An arginine on a loop, set between a histidine and a leucine, is the landmark of this site on the bacterial ribosomal large subunit pseudouridine synthase C. The binder is a helical miniprotein of 82 residues. Every structure and binding change described here is computed, with nothing measured at the bench.

Target sequence: MSIIIQVPDHILYEDNYILVVNKPCSLMVEPDRNGHPNLLQQVQKYVKKSLHPNKEVYVQHIHRLDRPVSGIVLFAKKKSMLKELSEQFAQRTVKKYYQALTRKVTTNGKGALNHWHFKDSKNKKAILYKEEQQETSAVSLGYSTSDYNADYTLWDIQLNTGKYHQIRAQLSFEGYPILGDECYKSTDVYAPNAIALHACKLEFVHPVSKESMRLEAQPNWLV

Starting binder: MDERFERAYRIMRRYLEDQRRQGRKPDPNELRIELSDHDFDDDEEQREFARRYRERKARRGGSLSDDEEDLLAFLLRVLAPI

The two are predicted to dock like this:
Amino acid sequence: MSIIIQVPDHILYEDNYILVVNKPCSLMVEPDRNGHPNLLQQVQKYVKKSLHPNKEVYVQHIHRLDRPVSGIVLFAKKKSMLKELSEQFAQRTVKKYYQALTRKVTTNGKGALNHWHFKDSKNKKAILYKEEQQETSAVSLGYSTSDYNADYTLWDIQLNTGKYHQIRAQLSFEGYPILGDECYKSTDVYAPNAIALHACKLEFVHPVSKESMRLEAQPNWLV
Amino acid sequence: MDERFERAYRIMRRYLEDQRRQGRKPDPNELRIELSDHDFDDDEEQREFARRYRERKARRGGSLSDDEEDLLAFLLRVLAPI
């Protein structure tokens, strides 16, 4: 299914240097070979249309979310901002928060998940181990769970690392696949090309003003 | 990996030359897609390629062009979680 959005309705913050958008489910952040709609091109069109007759518009994403995942995506509107913001992510000074829905856990609680991660690029899937294996990297997240309703648990998650499909794989490895996440063994119906995972908060330092930035986006769960 | 790096290096060089011939500004998303089409699609592999490219240029006494710096900076970005 092709998703075209009204970009202004999804903007959480914008200035001359950065743009922050609440991505819906079922939309790629970046282009692929198949020409499916993507958020980057739609944002580029928005920025070009809102300013100059001139063609010199720069917009690039700093990070991405998977197609079925909703939530906050940060864009740089200048090359120097891409460099500065990318360094914040690399130095792990950015704080990334997610919410997810799963089937009910045995007992609600708070904790951390720590695993060893390998990306299987051919099958486009993450593989996790409890103990280090050759070519694996440590992955970590902190969580707390609460009742969402009679059927589902809400997970509040803070990422300490950011690896391919990390949250999806870690929750499934623990026996609680995210709703709709068929790649990671969910049998729950959710929505086409969507899983119940949402990037709900992002904390970083503005690359020019150096002010602390905290942006929030509420999920629109399709349950 | 040395053979994969050499192939990725040739892909990037060819892409840059083609864009220059066409009078077009290189697009890092197009490069990323091209690398992926040649089975060089892992984000961490692409970051390692970017590091090796910079090292090779430095070893040969050269400097990066503006277009090279833009493409490599994009490949070096941190992977998005999920």
């Amino acid at each position: 299914m092709s998703i075209i959005i009204q970009v202004p309705d999804h903007i959480l913050y914008e200035d001359n240097y950065i743009l922050v958008v609440n991505k819906p489910c079922s939309l790629m952040v970046e282009p692929d070979r198949n020409g499916h709609p993507n958020l980057l091109q739609q944002v580029q069109k928005y920025v070009k249309k809102s300013l100059h007759p001139n063609k010199e518009v720069y917009v690039q994403h700093i990070h991405r979310l998977d197609r079925p995942v909703s939530g906050i995506v940060l864009f740089a509107k200048k090359k120097s901002m891409l460099k500065e913001l990318s360094e914040q992510f690399a130095q792990r000074t950015v704080k990334k928060y997610y919410q997810a829905l799963t089937r009910k856990v045995t007992t609600n609680g708070k904790g951390a998940l720590n695993h060893w991660h390998f990306k299987d690029s051919k099958n486009k899937k993450a593989i996790l181990y409890k103990e280090e294996q050759q070519e694996t990297s440590a992955v970590s997240l902190g969580y707390s769970t609460s009742d969402y309703n009679a059927d589902y648990t809400l997970w509040d998650i803070q990422l300490n690392t950011g690896k391919y499909h990390q949250i999806r794989a870690q929750l499934s490895f623990e026996g609680y696949p995210i709703l709709g996440d068929e790649c990671y063994k969910s049998t729950d119906v959710y929505a086409p090309n969507a899983i119940a995972l949402h990037a709900c908060k992002l904390e970083f330092v503005h690359p020019v003003s150096k002010e602390s930035m905290r942006l929030e986006a509420q999920p629109n769960w399709l349950v | 990996m040395d053979e994969r790096f050499e192939r990725a290096y040739r892909i990037m060089r060819r892409y840059l030359e083609d864009q220059r011939r066409q009078g077009r500004k290189p697009d890092p998303n197009e490069l990323r897609i091209e690398l992926s089409d040649h089975d060089f699609d892992d984000d961490e592999e692409q970051r390692e390629f970017a590091r090796r490219y910079r090292e090779r240029k430095a070893r040969r006494g050269g400097s990066l062009s503006d277009d090279e710096e833009d493409l490599l900076a994009f490949l070096l970005r941190v992977l998005a979680p999920i």

That arginine is target Arg64. The binder's second helix lies along target residues 30 to 33, its fourth helix meets target Gln60 and Lys79, and its tail reaches target Tyr98 and Ile167. All mutations are in the binder, and each round builds on the best design so far, the current lead.

## Round 1: Arg77→Asn + Leu79→Phe

In the binder's tail, Arg77 forms a salt bridge with target Glu30 and a hydrogen bond with target His61, while Leu79 grazes target Arg64. The mutations yield a binder predicted to grip about as firmly as the starting design, which remains the current lead. Asn77 meets target Leu82 and Ser86, and Phe79 rests on target Ser86, Phe89 and Ala90. New packing and backbone hydrogen bonds may offset the arginine's lost interactions.

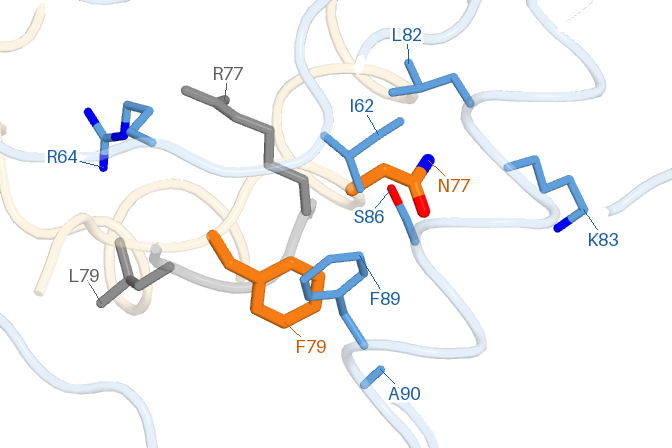
Arg77→Asn + Leu79→Phe, with old side chains gray, new ones orange, and target residues, including Arg64, Ser86 and Phe89, blue. The close-ups each come from a single predicted structure, whose polar contacts are dashed; the text counts only contacts that most of the models share.

## Round 2: Asn29→Ser + Phe74→Lys

Binder Asn29, in helix 2, touches target Pro31 and hydrogen-bonds to target Gln60, which also supports Phe74 of binder helix 4. Basically, this pair pushes predicted binding sharply downward. No reliable placement emerges, though disturbing both partners of Gln60 is a plausible cause.

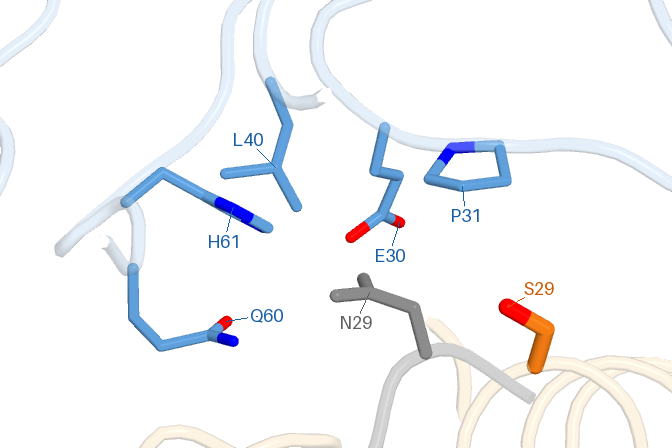
Asn29→Ser beside target Pro31, Gln60 and His61.

## Round 3: Asp27→Tyr + Ile82→Val

The binder's loop residue Asp27 has no lasting partner, whereas its terminal Ile82 nestles among target Asp66, Val69, Tyr98, Ile167 and Leu197. If the binder undergoes both mutations, its complex is expected to form far less readily. The modelled arrangement is too uncertain to show why.

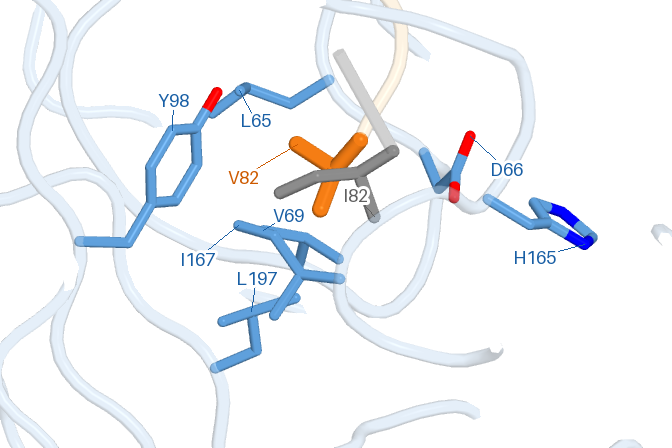
Ile82→Val among target Val69, Tyr98, Ile167 and Leu197.

## Round 4: Val78→Pro + Ile82→Val

The same terminal mutation now accompanies one at tail residue Val78, which lies against target Phe89 and Ala90. The result is a binder predicted to grip more firmly, and it becomes the current lead. Pro78 adds target Ser86 to those contacts, while the shorter Val82 keeps target Tyr98, Ile167 and Leu197. Proline restricts the backbone and may preshape the tail, although neither mutation is tested alone. Val82 evidently can be accommodated, so either Tyr27 causes the trouble in round 3 or Pro78 compensates here.

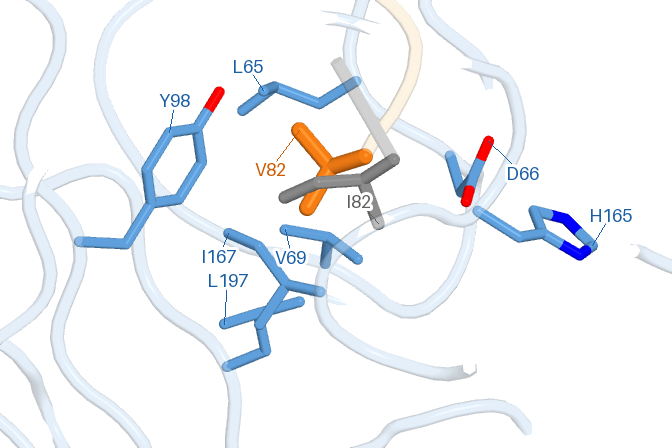
Ile82→Val with target Asp66, Tyr98, Ile167 and Leu197.

## Round 5: Ala80→Ser

Ala80, in the binder's tail, only brushes target His63, Arg64, Lys96 and Gly162. Serine moves predicted binding essentially nowhere, and the current lead keeps alanine. Ser80 gains a hydrogen bond to target Lys96, which may merely repay the cost of taking both groups away from water.

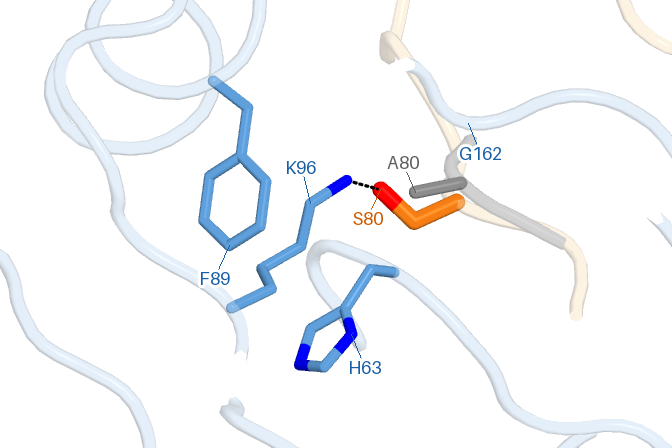
Ala80→Ser near target His63, Lys96 and Gly162.

## Round 6: Arg32→Glu + Asp43→Tyr

Arg32 of binder helix 2 pairs with target Glu30 and hydrogen-bonds to the backbone of target Pro31. Asp43 of binder helix 3 forms a salt bridge with target Arg64. With both replaced, the complex is predicted to form less readily. Removing two salt bridges could account for this, but there is no trustworthy geometry to confirm it.

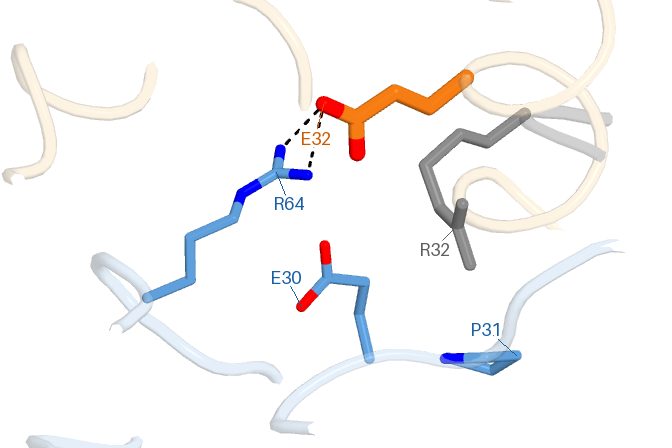
Arg32→Glu beside target Glu30, Pro31 and Arg64.

## Round 7: Asp43→Tyr + Phe74→Val

Binder Asp43 again starts paired with target Arg64, and binder Phe74 leans on target Gln60 and His61. These mutations give a weaker modelled grip than the current lead's. Tyr43 lies against Arg64 and hydrogen-bonds to target Glu30, while Val74 retains only Gln60. The new contacts apparently fail to make up for the missing charge, the missing phenylalanine ring, or both.

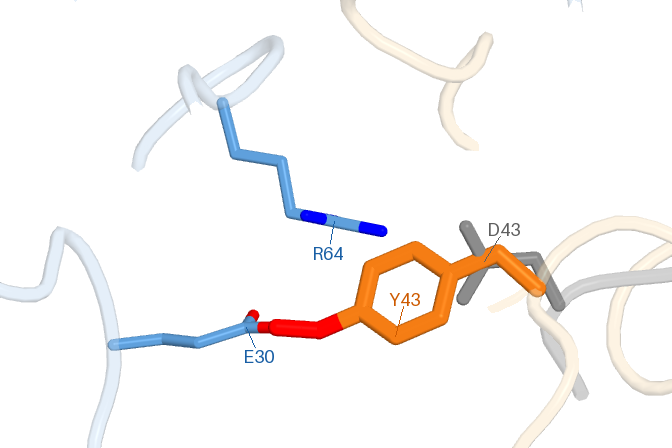
Asp43→Tyr with target Glu30 and Arg64.

## Round 8: Arg32→Glu + Ala73→Leu

Binder Arg32 still pairs with target Glu30, while Ala73 of binder helix 4 makes no consistent contact. Together the mutations push predicted binding upward, and both enter the current lead. Glu32 forms a salt bridge with target Arg64, which binder Asp43 relinquishes, and Leu73 reaches target Lys79, Leu82 and Lys83.

Both make chemical sense. The charge reversal may relieve repulsion from Arg64, and leucine can bury itself against another leucine and the hydrocarbon stems of lysines. Their separate contributions are unknown.

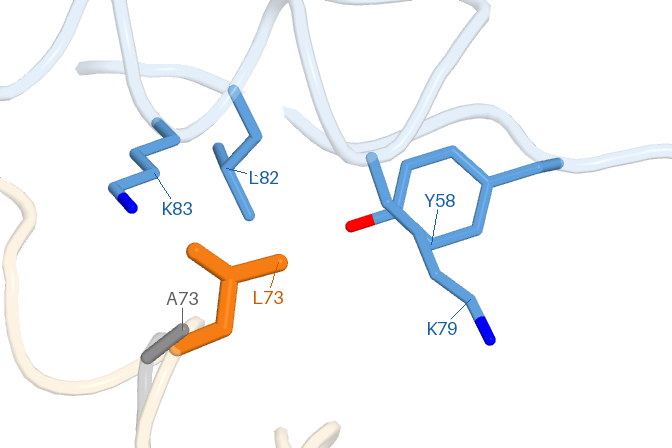
Ala73→Leu facing target Lys79, Leu82 and Lys83.

## Round 9: Glu32→Pro + Ile33→Tyr

In binder helix 2, Glu32 pairs with target Arg64, and Ile33 rests on target Asp32 and Arg33. After these mutations, the complex is expected to form much less readily. Neither new residue holds a stable contact. Proline lacks the backbone hydrogen a helix needs and may distort this one, while tyrosine may fit poorly in isoleucine's place.

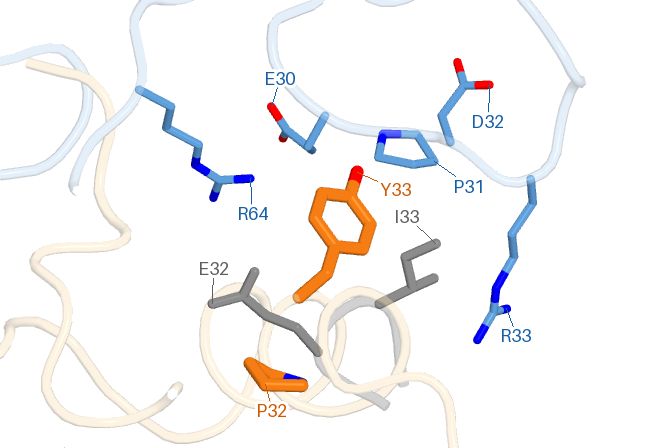
Glu32→Pro + Ile33→Tyr near target Asp32, Arg33 and Arg64.

## Round 10: Leu79→Gly

In the current lead, Leu79 hydrogen-bonds to target Arg64 through its backbone. Removing its side chain yields a binder predicted to hold on more firmly, and Gly79 is carried forward. The backbone bond survives. Elsewhere, binder Asp39 gains contact with target Ser121, binder Asp41 pairs with target Lys119, and binder Glu32 loses its bridge to Arg64. Glycine allows backbone angles that neither leucine nor phenylalanine adopts easily, which may let the tail settle with less strain.

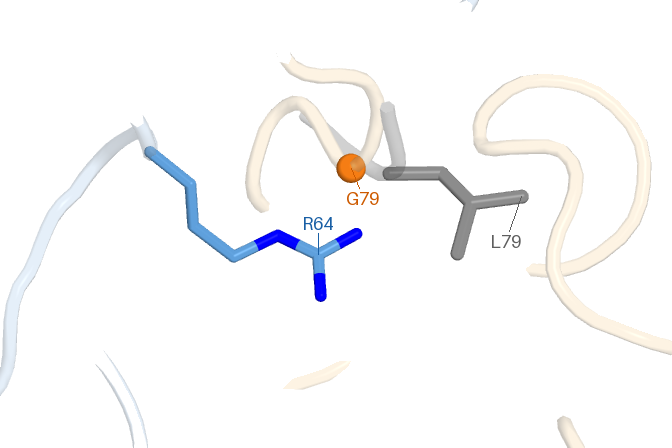
Leu79→Gly beside target Arg64.

## Round 11: Asp43→Tyr + Phe74→Val

Binder Asp43 now forms a salt bridge with target Lys163, and binder Phe74 touches target Gln60. In this setting, the pair drives computed binding steeply downward. Tyr43 hydrogen-bonds to target Arg64 and Val74 keeps Gln60, but binder Asp42 and Ala80 lose Lys163, and binder Gly79 loses its bond to Arg64. The disruption seems to spread well beyond the mutated positions.

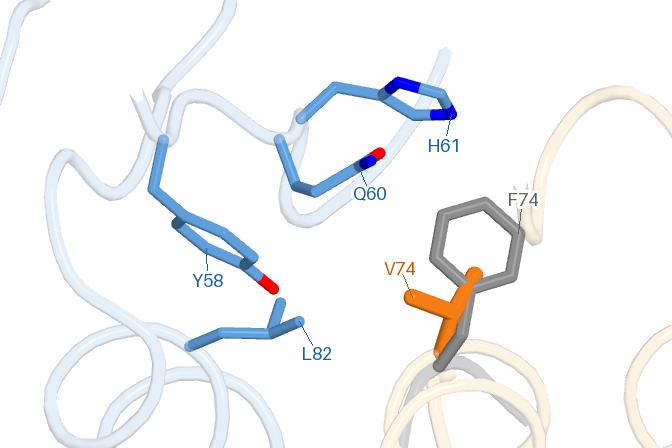
Phe74→Val near target Tyr58, Gln60 and His61.

## Round 12: Asp39→Gly + Asp43→Tyr

Asp39, on a binder loop, touches target Ser121, while binder Asp43 holds target Lys163. If both are replaced, the complex is predicted to form far less readily. Neither Gly39 nor Tyr43 finds a steady partner. Stripping two negative charges from a stretch that faces target lysines probably weakens the attraction.

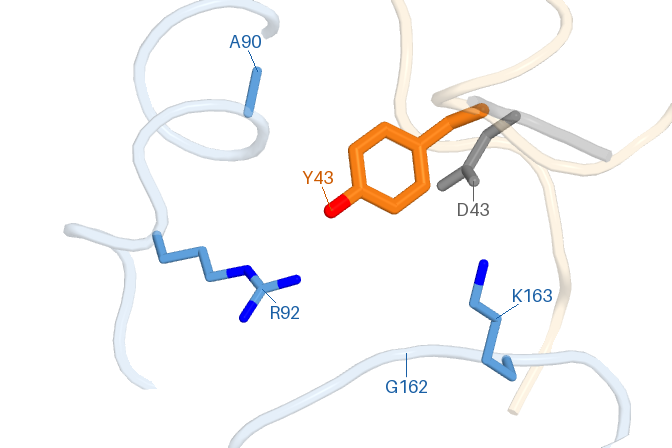
Asp43→Tyr near target Arg92, Gly162 and Lys163.

## Round 13: Asp43→Tyr

This time only binder Asp43, the partner of target Lys163, changes. The resulting binder has a far weaker predicted grip than the current lead. Tyr43 makes no lasting contact, and binder Ala80 also loses Lys163. Regained contacts, binder Glu32 with target Arg64 and binder Phe74 with target His61, do not compensate. This mutation is enough for a large loss by itself, suggesting that the position needs a small, negatively charged side chain. It also leaves the effects of Val74 and Gly39 unresolved.

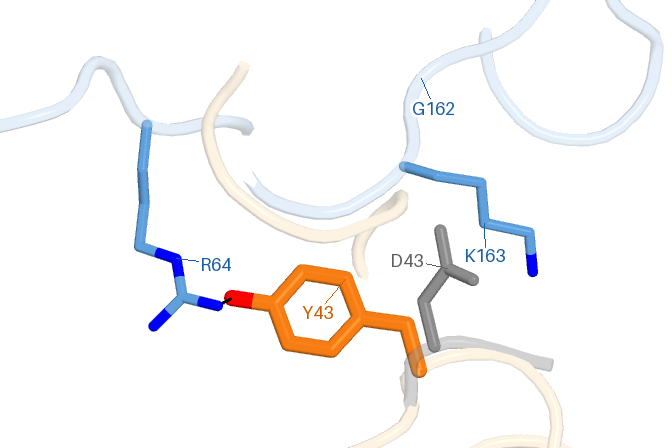
Asp43→Tyr with target Arg64, Gly162 and Lys163.

## Round 14: Asn29→His + Arg77→Glu

Binder Asn29 contacts target Pro31 and Gln60, while binder Arg77 hydrogen-bonds to target His61 and lies along target Ile62 and Leu82. The pair sends predicted binding far lower, leaving no dependable placement to inspect. Histidine may not reproduce asparagine's hydrogen bond, and glutamate could be repelled by target Glu30 in a way that the neutral Asn77 of round 1 is not.

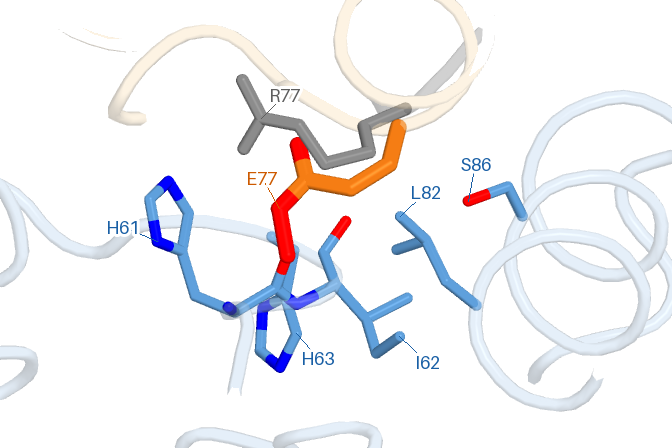
Arg77→Glu beside target His61, Ile62 and Leu82.

## Round 15: Glu68→Thr

Glu68 sits in binder helix 4 without a regular target contact. With threonine there, the complex is expected to form less readily. Thr68 has no partner either, so contacts do not explain the result. Threonine branches close to the backbone and may destabilize the helix.

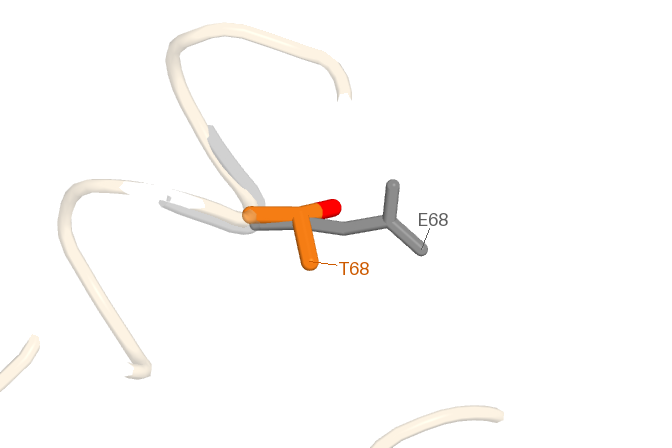
Glu68→Thr, with no target residue near enough to draw.

## Round 16: Ala80→Ser

Binder Ala80 now rests against target Lys163 and Tyr164. Serine yields a binder modelled to grip about as firmly, so the current lead stands. Ser80 touches only Lys163, and once again the added hydroxyl appears to offer no net benefit.

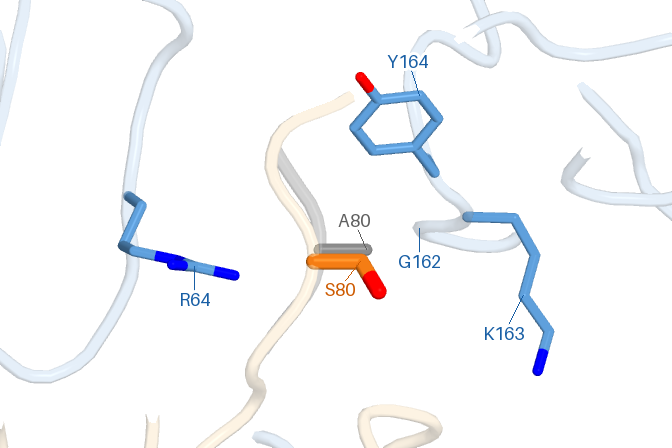
Ala80→Ser near target Arg64, Lys163 and Tyr164.

## What this target wants

The best design is the one from round 10, carrying Arg32→Glu + Ala73→Leu + Val78→Pro + Leu79→Gly + Ile82→Val. Its interface is confidently modelled, and its predicted binding is far better than the starting design's.

Final binder: MDERFERAYRIMRRYLEDQRRQGRKPDPNELEIELSDHDFDDDEEQREFARRYRERKARRGGSLSDDEEDLLLFLLRPGAPV

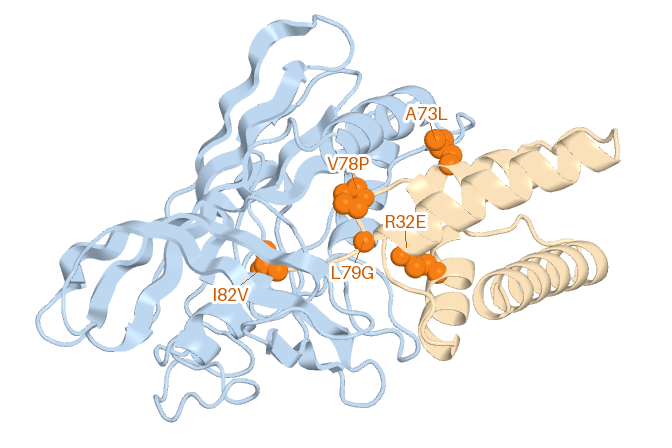
The final complex, with the target pale blue, the binder pale orange, and side chains that differ from the start as orange spheres.

The predictions favor a closely fitted binder tail. Arg77 meets target His61, Pro78 sits against target Ile62, His63 and Phe89, and Gly79 offers its backbone to target Arg64. Position 80 accepts alanine or serine, Pro81 makes a backbone hydrogen bond with target His165, and the hydrophobic Val82 tucks against target Tyr98, Leu159 and Ile167.

They also favor acidic binder residues opposite the target's positive charges: Glu34 and Asp37 at target Arg33, Asp41 at target Lys119, Asp70 at target Lys79, and Asp42 and Asp43 at target Lys163. Of these, only Asp43 is tested alone. Binder Ile33, Leu73 and Phe74 supply hydrophobic packing, and binder Asn29 supplies a hydrogen bond to target Gln60, though all four are changed only in pairs.

The clearest things to avoid, by these predictions, are tyrosine at binder position 43 and threonine at 68. Paired mutations also caution against proline in helix 2, an acid at 77, and replacing Asn29.